Scientist: The target is a DUF7716 domain-containing protein from Shewanella, possibly just one domain: MHKSQPNCCKNNHETSTRPNMRDLSDAEIDAFEDGLGRSDYGYLLNTDQIEDVIANLKQQKAQPSEQELLEAIIFYYERDAFIDI

The starting design is a 94-residue minibinder: PEEEIIIIIIKTIIRIIKNYGEEDLTFDIKISEDKLTVEMTDKDGKDLGKFEFVASRRGDNYNFYYKPLSENPSESSIEILLLILLLLVKILHQ

Predicted starting complex, target first:
Amino acid sequence: MHKSQPNCCKNNHETSTRPNMRDLSDAEIDAFEDGLGRSDYGYLLNTDQIEDVIANLKQQKAQPSEQELLEAIIFYYERDAFIDI
Amino acid sequence: PEEEIIIIIIKTIIRIIKNYGEEDLTFDIKISEDKLTVEMTDKDGKDLGKFEFVASRRGDNYNFYYKPLSENPSESSIEILLLILLLLVKILHQ
């Protein structure tokens, strides 16, 4: 879960990048994401990671403010670790 | 499709950010296929940063990627993108 890097899927040889995003296989998604890296896109975060940060902060404070959640997400993005409050 | 719904949610989130943050910031958002272009401008029309924002989906999980389109984006630009993601996740889980 503490991955600071996306899946850099160098082992995908498929060229079928035309399908709709709705039904892509893992290999097709890997190829799409690899192409993003070659086009100078950087990974930001995913929704599972944001949910994990929120859940972790709530174990430390029952009702964190939106600013506290944002600071925890920024910390996670920068440090690849959960914040301690 | 679902991508249009996500883009509409992001537009709504940007309006919420405008009301939550400093009133001196304006966001201009453009949608092309599966790309979202976010441009941040202050009250004087100065460009503070421009980004392409792209998502890929694996089941119910969305991976987000960004690409700076201006030469010297501010450090705070990433924090704003992360705020957008936080608000998106909160709305998706309403």

Where do they meet?

Colleague: Binder strand 4 pairs with the target backbone from G42 to T47. Strand 3 faces target F32, L36, Y41 and the acidic D26, D30 and E33, while helix 2 covers a hydrophobic surface including target L44, I73, I74 and Y77. All structures and binding outcomes here are computed, not measured.

Scientist: The first step is E3L/S56E/E79L/L83I. What do those binder residues touch, and what happens?

Colleague: S56 hydrogen-bonds to target E33, E79 and L83 rest on target I74 and L70, and E3 has no steady partner. Predicted binding is much weaker. L79 and I83 keep the packing, but E56 loses contact, probably repelled by target E33, though its effect isn't isolated.

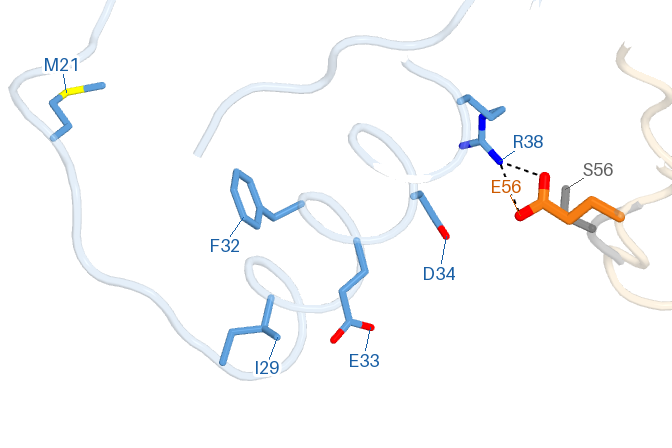
S56E near target F32 and E33, with the old side chain gray, the new one orange and target residues blue. Only one of the repeated predictions is pictured each time, with dashes for its possible hydrogen bonds; some don't hold up in repeat predictions, and the text doesn't count them.

Scientist: What about E3K/F53M/S56V/N61R?

Colleague: Besides positions 3 and 56, this changes F53, on target L44, and N61, which hydrogen-bonds to target T47 and D48. Predicted binding is essentially unchanged. V56 and R61 pack without those positions' hydrogen bonds, suggesting the bonds are dispensable, and M53 only grazes L44.

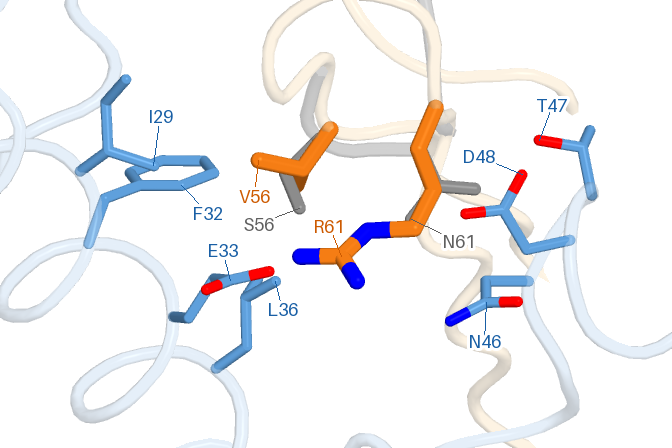
S56V and N61R near target F32, E33, N46 and D48.

Scientist: And Y20F/Y65A/L82F/K90L?

Colleague: Y65 spans target E33, L36 and Y41 to Y43, and L82 nestles among target L44, L45, I73, I74 and Y77. K90 forms a salt bridge with target E66, which Y20 brushes. The variant ranks far lower. A65 retains only Y41, F82 loses L45 and I73, and the bridge disappears; any of these could contribute.

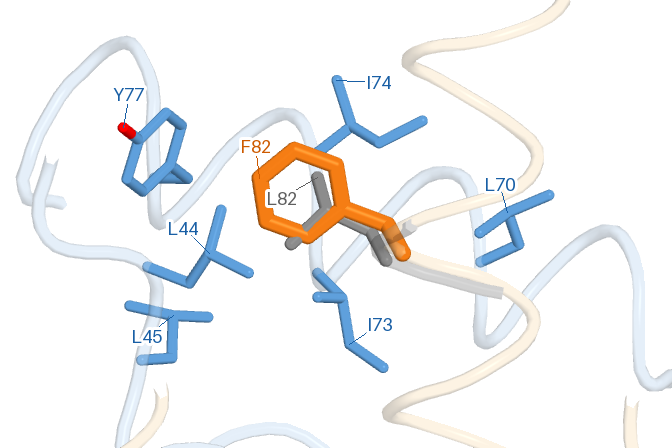
L82F among target L44, L45, I73, I74 and Y77.

Scientist: How does N61R/L85A fare?

Colleague: N61 bonds to target T47 and D48, and L85, in helix 2, lies against target L44 and I50. It ranks about level with the start. R61 makes salt bridges to target D48 and E51, while A85 hardly reaches its neighbors. The effects may cancel, or both may be small.

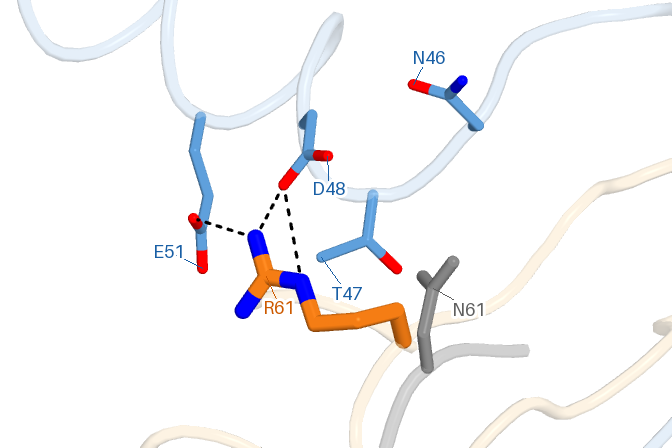
N61R beside target T47, D48 and E51.

Scientist: What does Y65R/I78L do?

Colleague: Y65 covers the patch around target L36 and hydrogen-bonds to target E33; I78 touches target Y77. Predicted binding is reduced. L78 still meets Y77, but R65 loses E33 despite their opposite charges, so the aromatic ring's fit may matter more than charge.

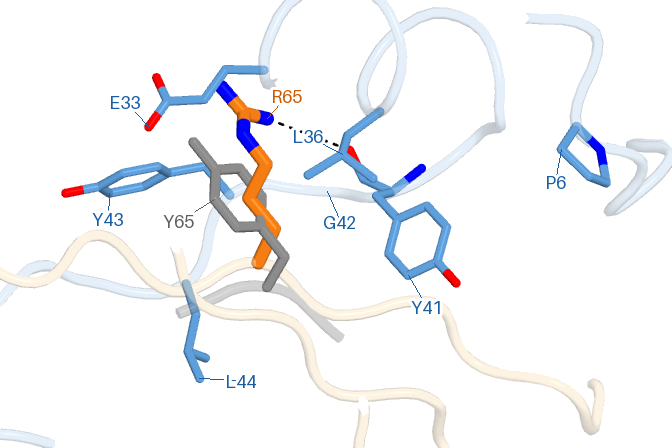
Y65R near target E33, L36, Y41 and Y43.

Scientist: Next is E52L/V54M/N63W/L83I.

Colleague: E52 hydrogen-bonds to target Y41, and N63 to target E33 and N46. V54 sits against target F32, L36 and Y41, and L83 against target L70. This is expected to be a much weaker binder. Those hydrogen bonds vanish, M54 keeps only Y41, and binder S56 and R58 let go of E33. The bulkier side chains may lift the sheet away.

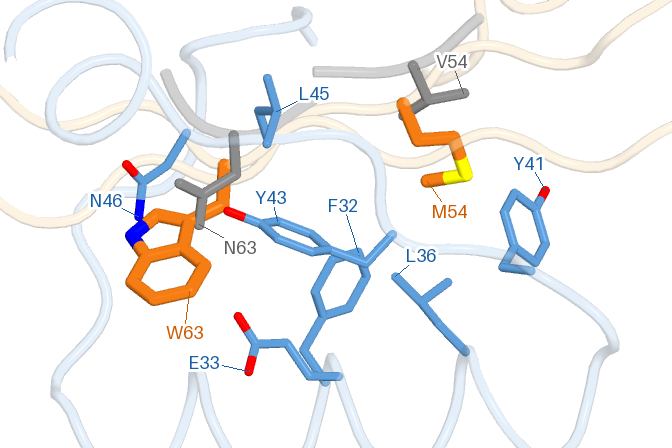
N63W and V54M near target F32, Y41, Y43 and N46.

Scientist: What happens with R58H/L82W?

Colleague: R58, in strand 3, bridges to target D26, D30 and E33, and L82 occupies the hydrophobic patch. The design ranks lower. H58 hydrogen-bonds to E33 but makes no salt bridges, and W82 loses target L45. Lost charge and poorer fit are both plausible causes.

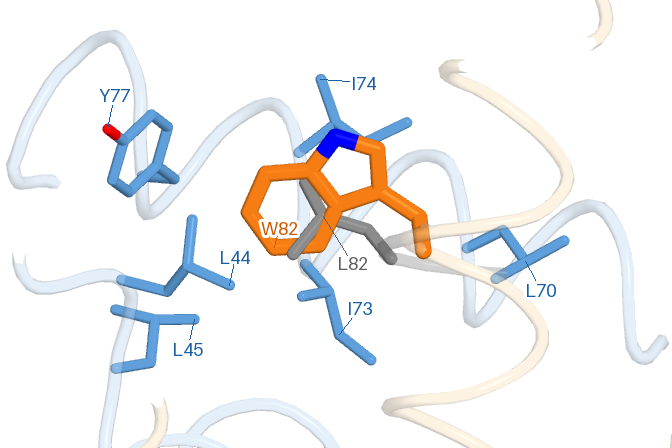
L82W among target L44, L45, I73 and Y77.

Scientist: And Y20M/R57Q/L85A/H93N?

Colleague: Y20, in helix 1, skims target E66, and R57 skims target M21, D23 and I29. L85 meets target L44 and I50, and H93 hydrogen-bonds to target E51. Predicted binding is improved, making this the best design so far, and all four replacements carry forward. M20 settles against target Q67, N93 keeps the E51 bond, and binder F64 gains packing with target L44 and L45. The interface may seat better, but no single replacement can take the credit.

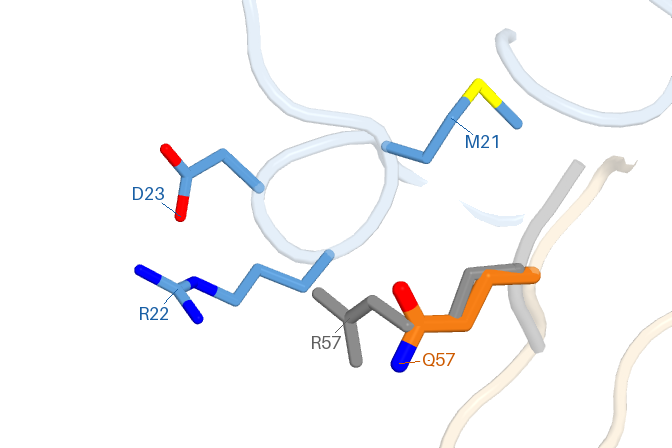
R57Q beside target M21, R22 and D23.

Scientist: From there, what about Y62Q/I78P/E79R/L82V?

Colleague: Y62 lies against target T47, while I78, E79 and L82 together cover the patch around target I74 and Y77. Predicted binding is greatly reduced. Q62 keeps only its backbone bonds, and the shorter V82 misses target L44 and L45. Proline could also disturb helix 2.

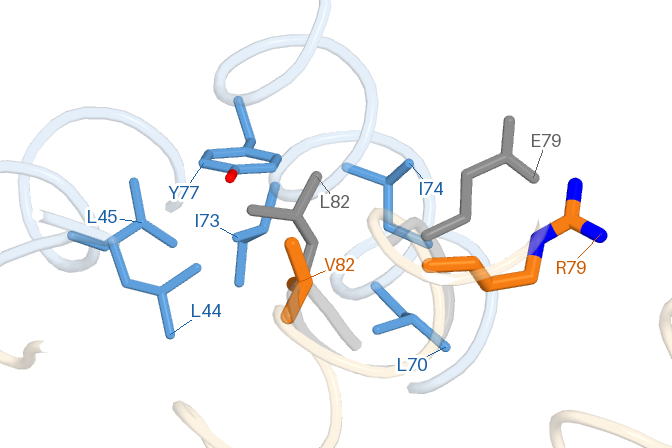
L82V and E79R near target L44, L45, I74 and Y77.

Scientist: How about F64M/Y65N/K67N/N93Y?

Colleague: F64, Y65 and K67 line strand 4, covering target S39 through T47, and N93 bonds to target E51. The result ranks far lower. Backbone pairing survives, but all three strand side chains pack less extensively, and Y93 trades E51 for T47. Pairing alone seems insufficient.

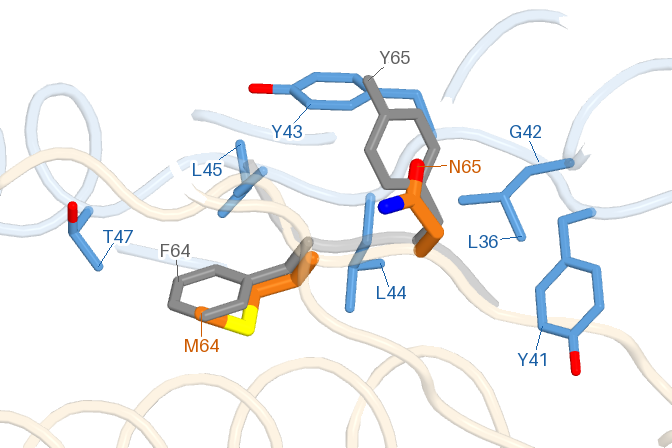
F64M and Y65N near target L36, Y41, L44 and L45.

Scientist: What comes of Q57D/K67F/E79L/L83D?

Colleague: Q57 grazes target R22, K67 bonds to the backbone of target S39, and E79 and L83 touch target I74 and L70. Predicted binding is much weaker. No reliable bound arrangement emerges, so contacts can't explain it, although aspartate facing the nonpolar L70 could be costly.

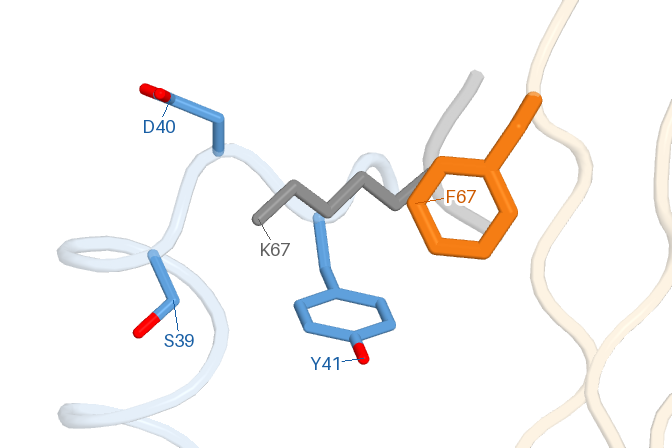
K67F near target S39, D40 and Y41, with the variant laid onto the earlier design's pose.

Scientist: And E33I/L82Y?

Colleague: The binder's own E33, in a loop, brushes target R18, while L82 reaches from target L45 to Y77. A weaker binder is expected. I33 just grazes target T17, and Y82 loses L45, as the other aromatics did. Leucine's shape probably fits best, though position 82 never changes alone.

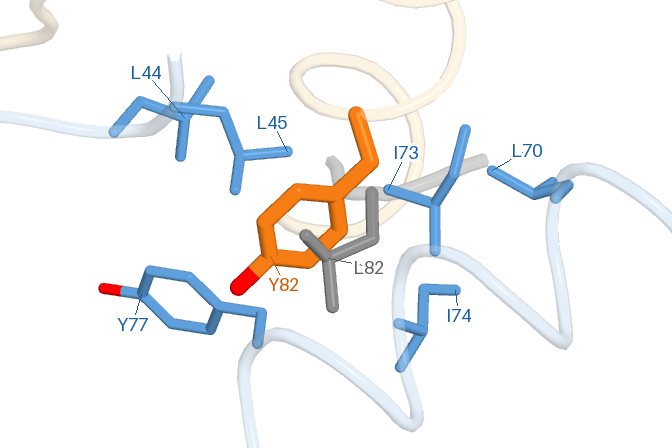
L82Y among target L44, L45, I73 and Y77.

Scientist: What about E22Y/K35V?

Colleague: E22, in a loop, has no stable contact, and K35, in strand 2, lightly touches target Y41. This ranks higher and becomes the best design so far, keeping both replacements. Y22 brushes target Q67 and L70, V35 still skims Y41, and binder E2 and M20 gain contacts with target N20 and E66, respectively. Others are lost, so the contacts offer no clear explanation.

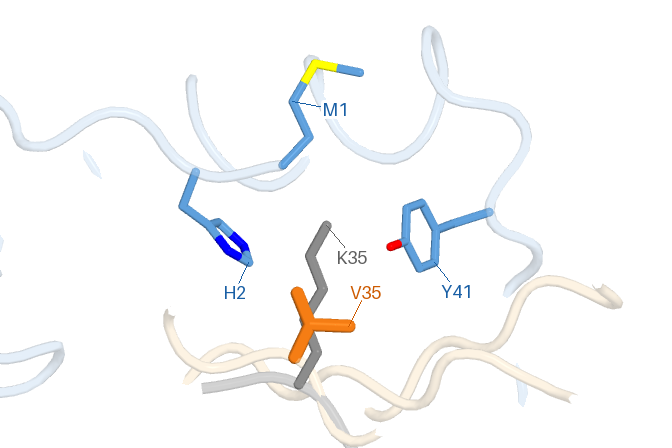
K35V near target M1, H2 and Y41.

Scientist: How does S56V/I78K compare?

Colleague: S56 touches target F32 and bonds to target E33, while I78 now only skims target Y77. Predicted binding is about the same. V56 keeps the packing without the bond, and K78 stays peripheral. Again, a small uncharged residue seems sufficient at 56.

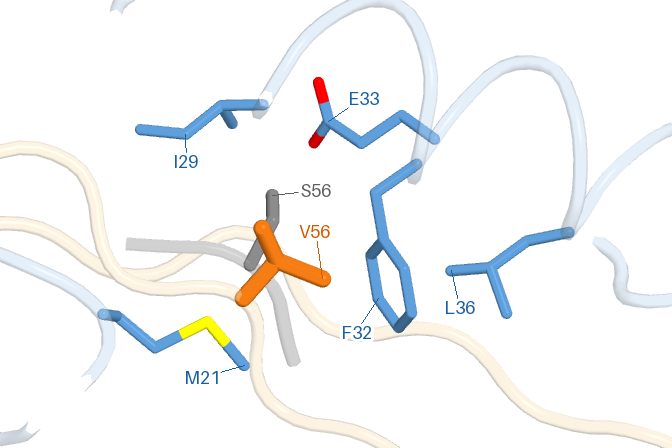
S56V near target I29, F32 and E33.

Scientist: And S56L/D60Q/A85I/N93E?

Colleague: S56 and N93 bond to target E33 and E51, respectively; D60 grazes target T47, and A85 target L44 and I50. The variant is expected to be a weaker binder. L56 and I85 add packing, but E93 faces the like-charged E51, and binder R58 loses target D26. Those electrostatic costs may outweigh the packing.

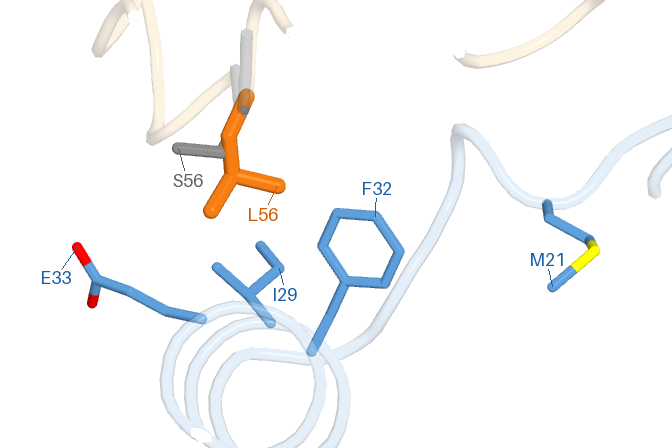
S56L near target M21, I29, F32 and E33.

Scientist: What does K67E/E79P do?

Colleague: K67 bonds to target S39 and lies along target D40 and Y41; E79 touches target I74. Predicted binding is weaker. E67 loses the bond and puts negative charge beside D40, a likely penalty. P79 keeps its contact but might strain the helix.

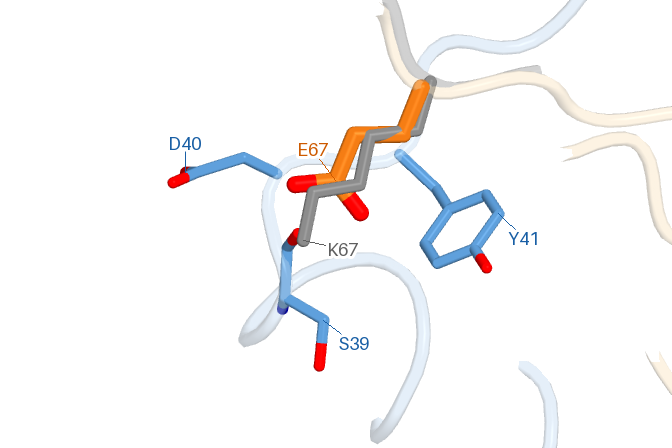
K67E beside target S39, D40 and Y41.

Scientist: What about V35P/N61A?

Colleague: V35 skims target Y41, and N61 bonds to the backbone of target T47. It ranks lower. A61 loses that bond, but arginine does too without an evident penalty, so proline disrupting strand 2 is a reasonable suspect.

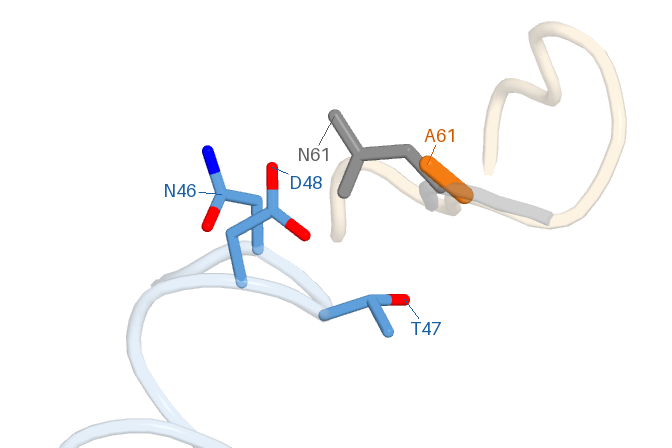
N61A beside target N46, T47 and D48.

Scientist: And N61R/S77I?

Colleague: N61 has that same bond, and S77, in helix 2, has no steady partner. Predicted binding is effectively unchanged. I77 remains unengaged, and R61 forms a salt bridge with target D48, apparently an even trade.

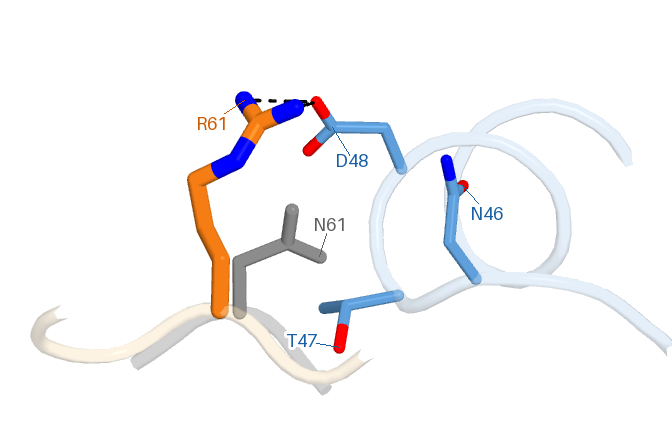
N61R beside target N46, T47 and D48.

Scientist: Which design is best overall?

Colleague: The one carrying Y20M/E22Y/K35V/R57Q/L85A/H93N, which ranks far higher than the start and has a confidently predicted interface: PEEEIIIIIIKTIIRIIKNMGYEDLTFDIKISEDVLTVEMTDKDGKDLGKFEFVASQRGDNYNFYYKPLSENPSESSIEILLLIALLLVKILNQ

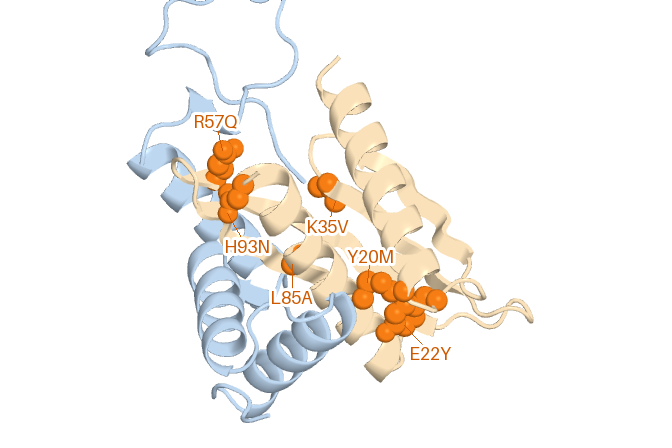
The final complex, with the target pale blue, the binder pale orange and side chains that differ from the start as orange spheres.

Scientist: So what does this target want from a binder?

Colleague: The predictions favor a paired strand carrying large aromatics, binder F64, Y65 and Y66, beside a helix that lays L82, L83, L86 and V89 on the target's hydrophobic surface. Positive side chains at binder 58, 67 and 90 complement the target's acidic residues, and compact V54 and polar N63 suit the sheet interface. Binder position 56 accepts serine or valine, 61 asparagine or arginine, and 85 can be as small as alanine. The gains come with grouped changes mostly around the rim, including M20, Y22 and a neutral hydrogen-bonding N93.

Because replacements come together, individual lessons remain inferences. Still, the predictions argue against acids at binder 56, 67, 83 or 93, aromatics or valine at 82, giving up Y65, and prolines within strands or helices.